Q: The target is a bacterial GIY-YIG domain-containing protein.

Target sequence: MAAEAAPVAAKGARRPREKRHHHHVYVVELADQVWNEPRFRKANPDYRLGMPFVYVGMTGLDPDLRFDKHKAGIQANRFVFDYGLRLLPRLYEVYNPMPYEAAREMEVELAIGLREAGYGVWQA

Starting antibody Fv, numbered sequentially along each chain: VH: QVQLQQSGPRLVRPSQTLSLTCAISGDSVSSSESAWSWIRQSPSRGLEWLGRTFYNSQWGNDYAVSVKSRITVNPDTSRNQFTLQLNSVTPEDTALYYCARAGDYLLAYAGLFDYWGQGTLVTVSS VL: QSALTQPASVSGSPGQSITISCTGTSSGVKRIFFVSWYQQHPDKAPKVLLYELKPASSGVSSRFSGSKSGNTASLTISGLQAEDQADYHCSSVTKKEPFVFGGGTKLTVL

This is the structural model for those sequences.
């Protein structure tokens, strides 16, 4: 006699990852003293005198919260910890929110665009 | 409210220097939140940015490649104005000249010309 | 000439929507960033309409909207009106200079 076998002992299956618009690009103004850092100057051969200095990042958090974590030294970028002044929403707010992959791409694209405009840029 | 008032001669002979002045009211030429540009317009070239002056911890200038060897843009803080000098002009410099403000310093270097002068048509002719 | 290409002219009838393109060239602007749009009526200075897809001021009609994709920015004017007849200019940044303007587009309202 064949016994019925339905060995579906399913642990709850995870839903497939969905595209969610939870990621943000952001731009932080850096203090002028960041130009004293040799690595920063080396990263900015096309810097135009007088242009602002910025950091471009991406986060799954609210940019305000991410900036606060930088300034507190929590998973912080050194340049933002040492030189970060404030967020510059007018440079990035139109792009947010995005899926993770789009935000990662936009982070690179925005850094390129800012460097082309003559800004001094550090990209995460 | 910001206003830009232009003045200067309308006829300049070839090889001479074209000089224009832009007087500012409602803002300061030394404001670190603004940059001050000259832009010209001709039928053959359309709008053409020429150069700017700005103050950010120190005075700076940027000039268009096409005129860099001949152009100077200077602030005058005592009169709250800025000037254009374009040396060795030719008839190809005949154009309608505008002064313009790029406001909001962090965006000023990205091309937000929010206030313009009235324009001065300059003819370069013998 | 310009590193930004615009159509020389476009036309439309009152109430229609029209779109004006602004495309970077391979020898100039390869990516469109920090795009501004200006309206210029005859014998008048240019007036800024949009910066990066947003109205430059609260006085700009909601009939003007911007978009961009890749190397092209677009200005769309909905509900076309007679007073929209003007020249329209785009601008962007380049490595060589802080600003470059497109060649301009003459909009005719029929």
């Amino acid at each position: 006699m064949a016994a019925e076998a339905a060995p579906v002992a399913a642990k709850g299956a995870r839903r497939p990852r969905e595209k969610r618009h939870h990621h943000h690009v952001y731009v932080v103004e850096l203090a002028d003293q960041v130009w004293n850092e040799p690595r920063f100057r080396k990263a900015n051969p096309d810097y135009r005198l007088g242009m602002p200095f910025v950091y471009v990042g991406m986060t799954g958090l609210d940019p305000d919260l991410r900036f606060d974590k930088h300034k507190a030294g929590i998973q912080a970028n050194r340049f933002v910890f040492d030189y970060g002044l404030r967020l510059l929403p007018r440079l990035y707010e139109v792009y947010n929110p995005m899926p993770y992959e789009a935000a990662r791409e936009m982070e690179v694209e925005l850094a390129i665009g800012l460097r082309e405009a003559g800004y001094g840029v550090w990209q995460a | 409210q910001v206003q830009l008032q232009q003045s200067g001669p309308r006829l300049v002979r070839p090889s001479q220097t074209l000089s224009l002045t832009c007087a500012i009211s409602g803002d300061s030429v030394s404001s670190s939140e603004s940059a001050w540009s000259w832009i010209r317009q001709s039928p053959s070239r359309g709008l053409e940015w020429l150069g700017r002056t700005f103050y950010n911890s120190q005075w700076g200038n940027d000039y268009a490649v096409s005129v860099k060897s001949r152009i100077t843009v200077n602030p005058d803080t005592s009169r709250n104005q800025f000037t254009l000098q374009l040396n060795s002009v030719t008839p190809e410099d005949t154009a309608l000249y505008y002064c313009a403000r790029a406001g909001d310093y962090l965006l000023a270097y990205a091309g937000l010309f929010d206030y313009w002068g009235q324009g001065t048509l300059v003819t370069v002719s013998s | 000439q310009s590193a930004l290409t615009q159509p020389a002219s476009v036309s439309g009838s009152p109430g229609q929507s029209i779109t004006i393109s602004c495309t970077g060239t391979s020898s100039g602007v390869k990516r469109i960033f920090f795009v501004s749009w200006y309206q210029q009526h005859p014998d008048k200075a240019p007036k800024v309409l949009l910066y990066e897809l947003k109205p430059a001021s609260s006085g700009v009609s909601s009939r003007f909207s911007g978009s961009k994709s890749g190397n092209t920015a677009s200005l769309t004017i909905s509900g076309l009106q007679a007073e929209d007849q003007a020249d329209y200019h785009c601008s962007s940044v380049t490595k060589k200079e802080p600003f470059v303007f497109g060649g301009g587009t003459k909009l005719t309202v029929l």

A: Every structure and binding outcome here is a computational prediction, not an assay result.

Q: With the starting design as the baseline, suppose I introduce VL F33->K and VL K54->H. What happens to binding?

A: Predicted binding decreases. In the baseline, VL F33 in CDR-L1 lies against E109, L110 and G113 on a target helix, while VL K54 in CDR-L2 touches target V94 and forms a salt bridge with target E93. The mutant has no reliably modelled pose, so its contacts are unknown and neither edit can be singled out.

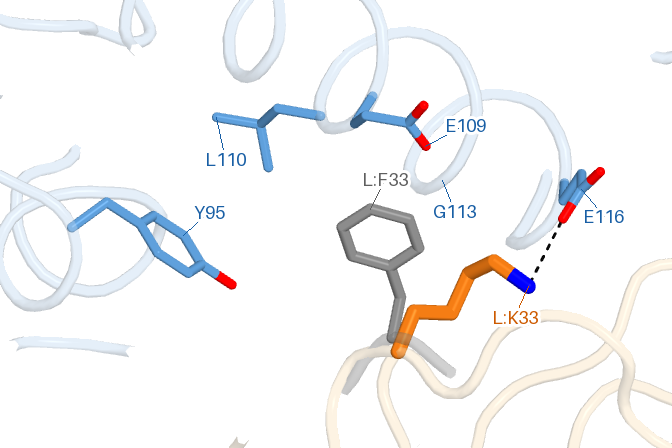
VL F33->K near target E109, L110 and G113, with the old side chain in gray, the new one in orange and target residues in blue. These views use one predicted model apiece and draw its polar contacts as dashes; a bond that most other predictions lack is treated as absent in the text.

Q: Is the mutant with VL F33->T and VL K54->L predicted to strengthen or weaken binding?

A: Neither; predicted binding stays about the same, and the baseline stands. Threonine keeps only the contact with target G113, and leucine keeps target V94 but loses the salt bridge. This suggests that neither the aromatic ring nor that charge pair is indispensable.

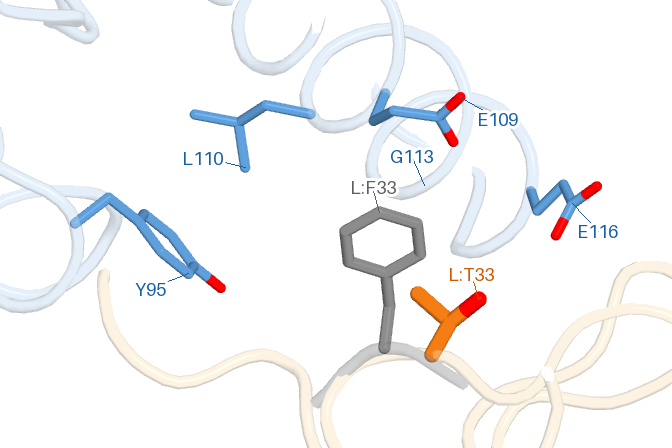
VL F33->T beside target E109, L110 and G113.

Q: Should VL K54->N with VL V93->W be avoided?

A: Not necessarily; the pair is neutral in the prediction, though it is not kept. Asparagine gives up the salt bridge to target E93 and only grazes target V94. In CDR-L3, tryptophan rests on target A117 just as valine does, so its extra bulk finds no new partner.

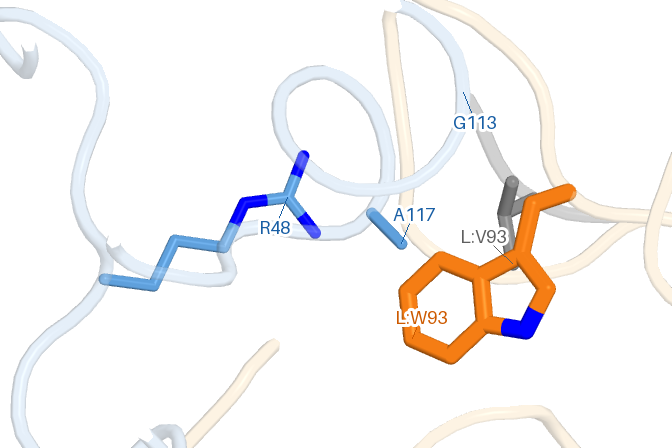
VL V93->W with target R48, G113 and A117.

Q: What happens if I introduce VH Y105->V and VL K95->Q?

A: Binding is predicted to decrease. VH Y105 in CDR-H3 has no steady target contact in the baseline, whereas VL K95 in CDR-L3 forms a salt bridge with target D46 and touches target E116. Neutral glutamine cannot keep a charge pair, which may matter, but the mutant cannot be placed with confidence and the valine could also be responsible.

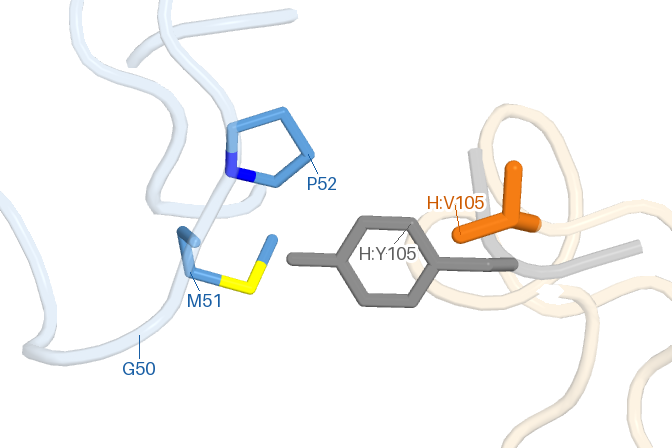
VH Y105->V near target G50, M51 and P52.

Q: Is VH S57->L expected to strengthen or weaken binding?

A: It is expected to weaken it. This CDR-H2 serine just brushes target D32. A larger, nonpolar side chain plausibly sits poorly beside a carboxylate, although there is no dependable pose of the mutant to confirm that.

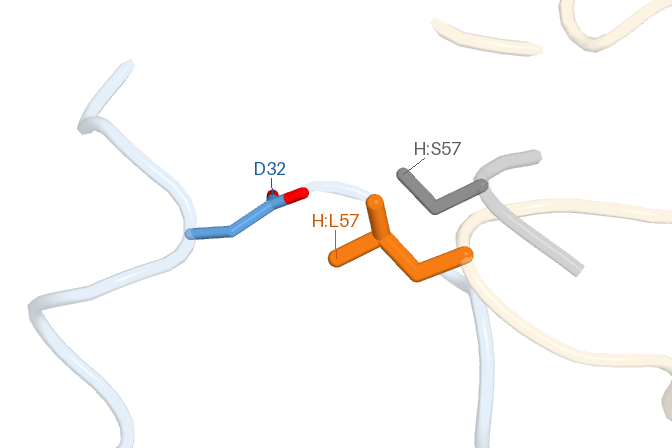
VH S57->L beside target D32.

Q: Should I avoid combining VH L107->G and VL E52->V?

A: Yes, predicted binding drops. VH L107 in CDR-H3 leans on target R90 and L91, and VL E52 in CDR-L2 hydrogen-bonds to target Y95. Glycine removes the packing side chain, and valine's side chain cannot make that bond. The mutant's pose is uncertain, and either edit could account for the drop.

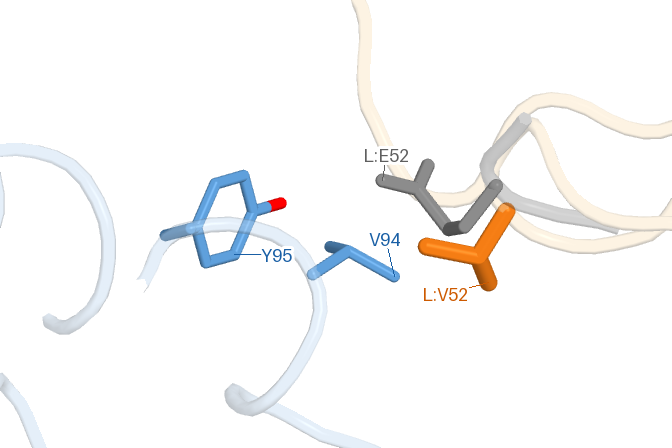
VL E52->V near target V94 and Y95, with the mutant laid onto the baseline's pose.

Q: Suppose I introduce VH L106->P. What happens to binding?

A: Predicted binding increases greatly, and this mutant becomes the baseline. The CDR-H3 leucine contacts target P52 and L88. Proline sits against target L88 and L91 and keeps the backbone hydrogen bond to target Y119.

Other contacts shift too: VH Y105 gains target L88, VH Y109 gains target Y119, and VL F34 gains target L110, while VH L107 leaves target L91 and VL K68 loses its hydrogen bond to target Y95. Proline restricts the backbone, so it probably holds the loop in a shape that suits this hydrophobic patch.

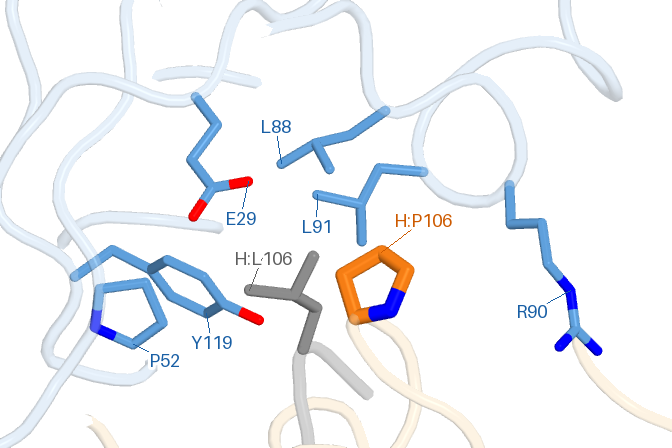
VH L106->P among target P52, L88, L91 and Y119.

Q: On that baseline, is VH A110->W predicted to strengthen or weaken binding?

A: It is predicted to weaken it. This CDR-H3 alanine scarcely reaches target Y119. Tryptophan contacts target L91 and VL F34 picks up target G113, but VL K95 loses target E116. The contacts alone do not explain the decline; the large, rigid ring may fit the space poorly.

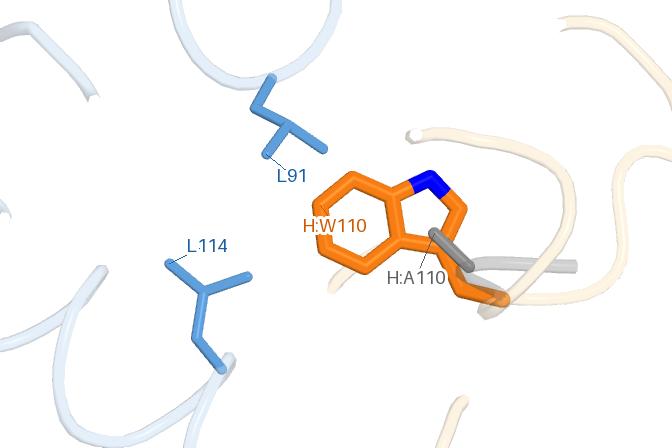
VH A110->W with target L91 and L114.

Q: Should VH L107->H together with VL K95->R be avoided?

A: Yes, computed binding drops sharply. Histidine still lies against target R90, as leucine does. Arginine trades lysine's contact with target E116 for a salt bridge to target D46 and a backbone hydrogen bond to target R48. Those look favorable, so the contacts leave the loss unexplained, and the two edits cannot be separated.

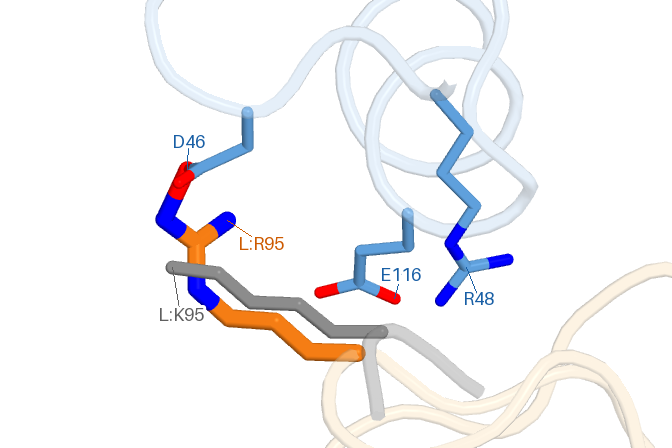
VL K95->R near target D46, R48 and E116.

Q: What happens to binding with VH A110->L and VL E97->Q?

A: Predicted binding increases, and both edits join the baseline. Where alanine only grazes target Y119, leucine nestles against target L114 and Y119. VL F33 also gains target I112 and E116, and VL F34 gains target G113. VL position 97 in CDR-L3 has no steady contact before or after.

Leucine is the likelier contributor, perhaps filling a hydrophobic space too large for alanine and awkward for tryptophan. Still, it is not seen alone, and removing the VL charge could play a part.

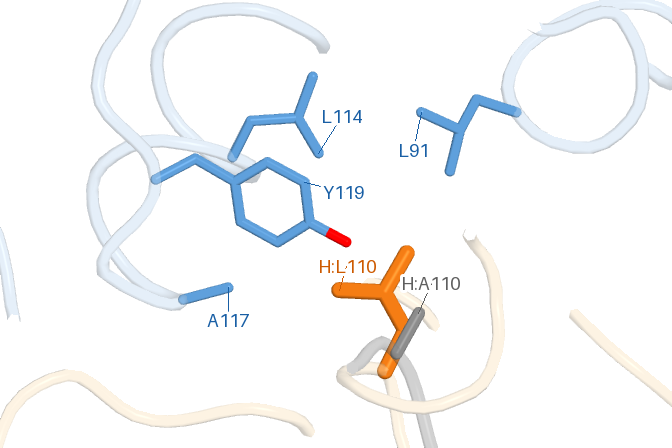
VH A110->L among target L91, L114, A117 and Y119.

Q: Are VH Y109->F and VH L112->A together predicted to strengthen or weaken binding?

A: Neither; predicted binding is about level, so the baseline is unchanged. Phenylalanine keeps tyrosine's contacts with target M51, P52 and Y119, suggesting that the hydroxyl is dispensable. Further along CDR-H3, alanine gives up leucine's faint contact with target R90. VH Y105 also leaves target L88, and VL E52 loses its hydrogen bond to target Y95, with no evident net cost.

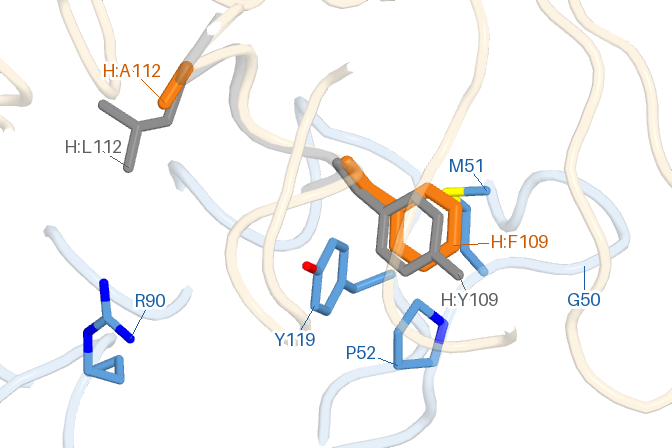
VH Y109->F and VH L112->A with target M51, P52, R90 and Y119.

Q: Should VH Y109->I with VL G28->D be avoided?

A: Yes, predicted binding falls steeply. Isoleucine still reaches target M51 and P52 but misses Y119. VH F54 also comes away from target G50 and M51, and VH Y105 from target L88. Since phenylalanine is tolerated at VH 109, an aromatic ring there may support this whole patch. VL position 28 has no steady target contact either way, but replacing its glycine could distort CDR-L1, so the cause remains open.

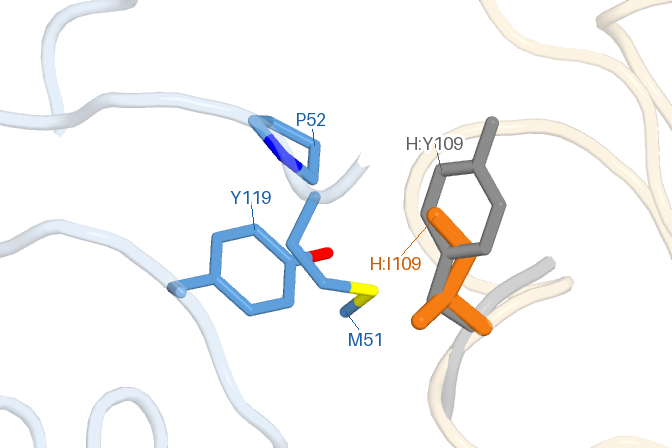
VH Y109->I beside target M51, P52 and Y119.

Q: Suppose I introduce VH L112->G and VL E52->T. What happens?

A: Predicted binding increases, and both edits are carried into the baseline. Neither new residue has a steady target contact: VH 112 loses its light touch on target R90, and VL 52 loses its packing and hydrogen bond with target Y95.

The gains lie in CDR-L1. VL R31 adds a hydrogen bond to the backbone of target E109 and a salt bridge with target E116, while VL F33 gains target E109 and leaves I112 and G113. VH Y105 loses target L88. The smaller residues may let the loops settle differently against the target, but neither edit can take the credit alone.

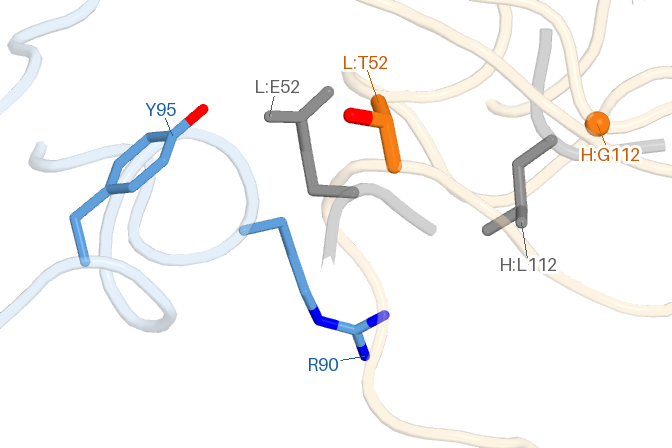
VL E52->T and VH L112->G near target R90 and Y95.

Q: Is VH P106->T predicted to strengthen or weaken binding?

A: It is predicted to weaken it, so proline stays. In this baseline, proline contacts target L88, R90 and L91 and makes the backbone hydrogen bond to target Y119. Threonine retains only target L88. Elsewhere, VH Q58 loses target L49, while VL R31 adds packing against target E116. This fits the idea that proline supplies both a nonpolar surface and a useful loop shape.

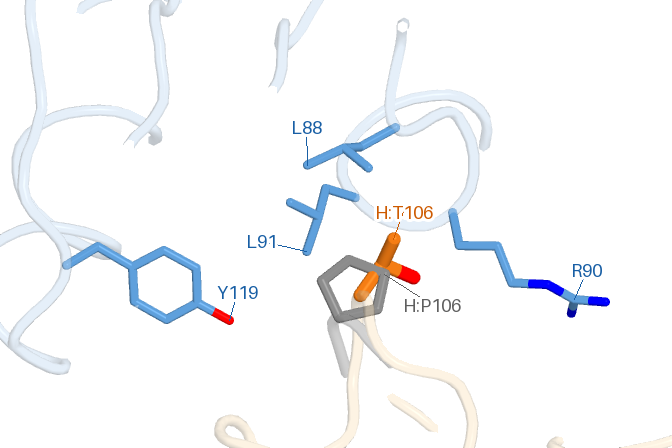
VH P106->T with target L88, R90, L91 and Y119.

Q: Which design comes out best overall?

A: The current baseline, which carries VH L106->P, VH A110->L, VH L112->G, VL E52->T and VL E97->Q. It is predicted to bind far better than the start, and its interface is modelled with confidence.

Its sequence: VH: QVQLQQSGPRLVRPSQTLSLTCAISGDSVSSSESAWSWIRQSPSRGLEWLGRTFYNSQWGNDYAVSVKSRITVNPDTSRNQFTLQLNSVTPEDTALYYCARAGDYPLAYLGGFDYWGQGTLVTVSS VL: QSALTQPASVSGSPGQSITISCTGTSSGVKRIFFVSWYQQHPDKAPKVLLYTLKPASSGVSSRFSGSKSGNTASLTISGLQAEDQADYHCSSVTKKQPFVFGGGTKLTVL

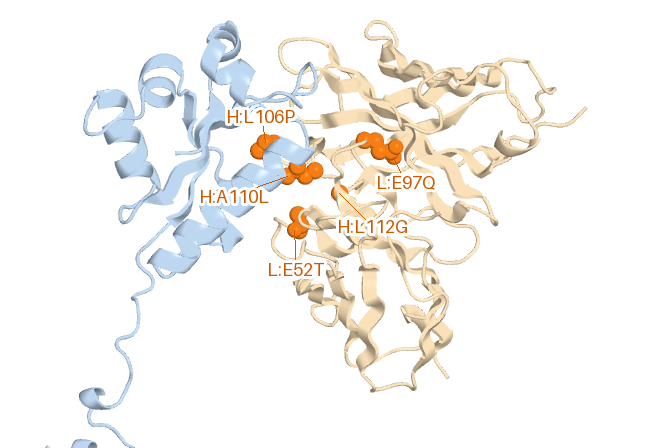
The whole final complex, with the target in pale blue, the binder in pale orange and side chains that differ from the start as orange spheres.

Q: What does this target want from a binder?

A: The predictions favor a CDR-H3 that fits the hydrophobic surface around target M51, P52, L88, L91 and Y119. Proline at VH 106 has the clearest support. Paired edits also point to an aromatic ring at VH 109, leucine at VH 110, and the combination of small residues at VH 112 and VL 52.

Around that core, the best model pairs VH D104 with target R90, VL R31 with target E109 and E116, and VL K95 with target D46. VL F33 and F34 cover the target helix around L110, VH F54 lies on target G50 and M51, and the small, polar VH S57 hydrogen-bonds to target D32.

The predictions disfavor leucine at VH 57, threonine at VH 106 and tryptophan at VH 110. Replacing VH L107 or VL K95, putting isoleucine at VH 109, or putting lysine at VL 33 also accompanies weaker predicted binding, though always alongside another edit that may share the responsibility.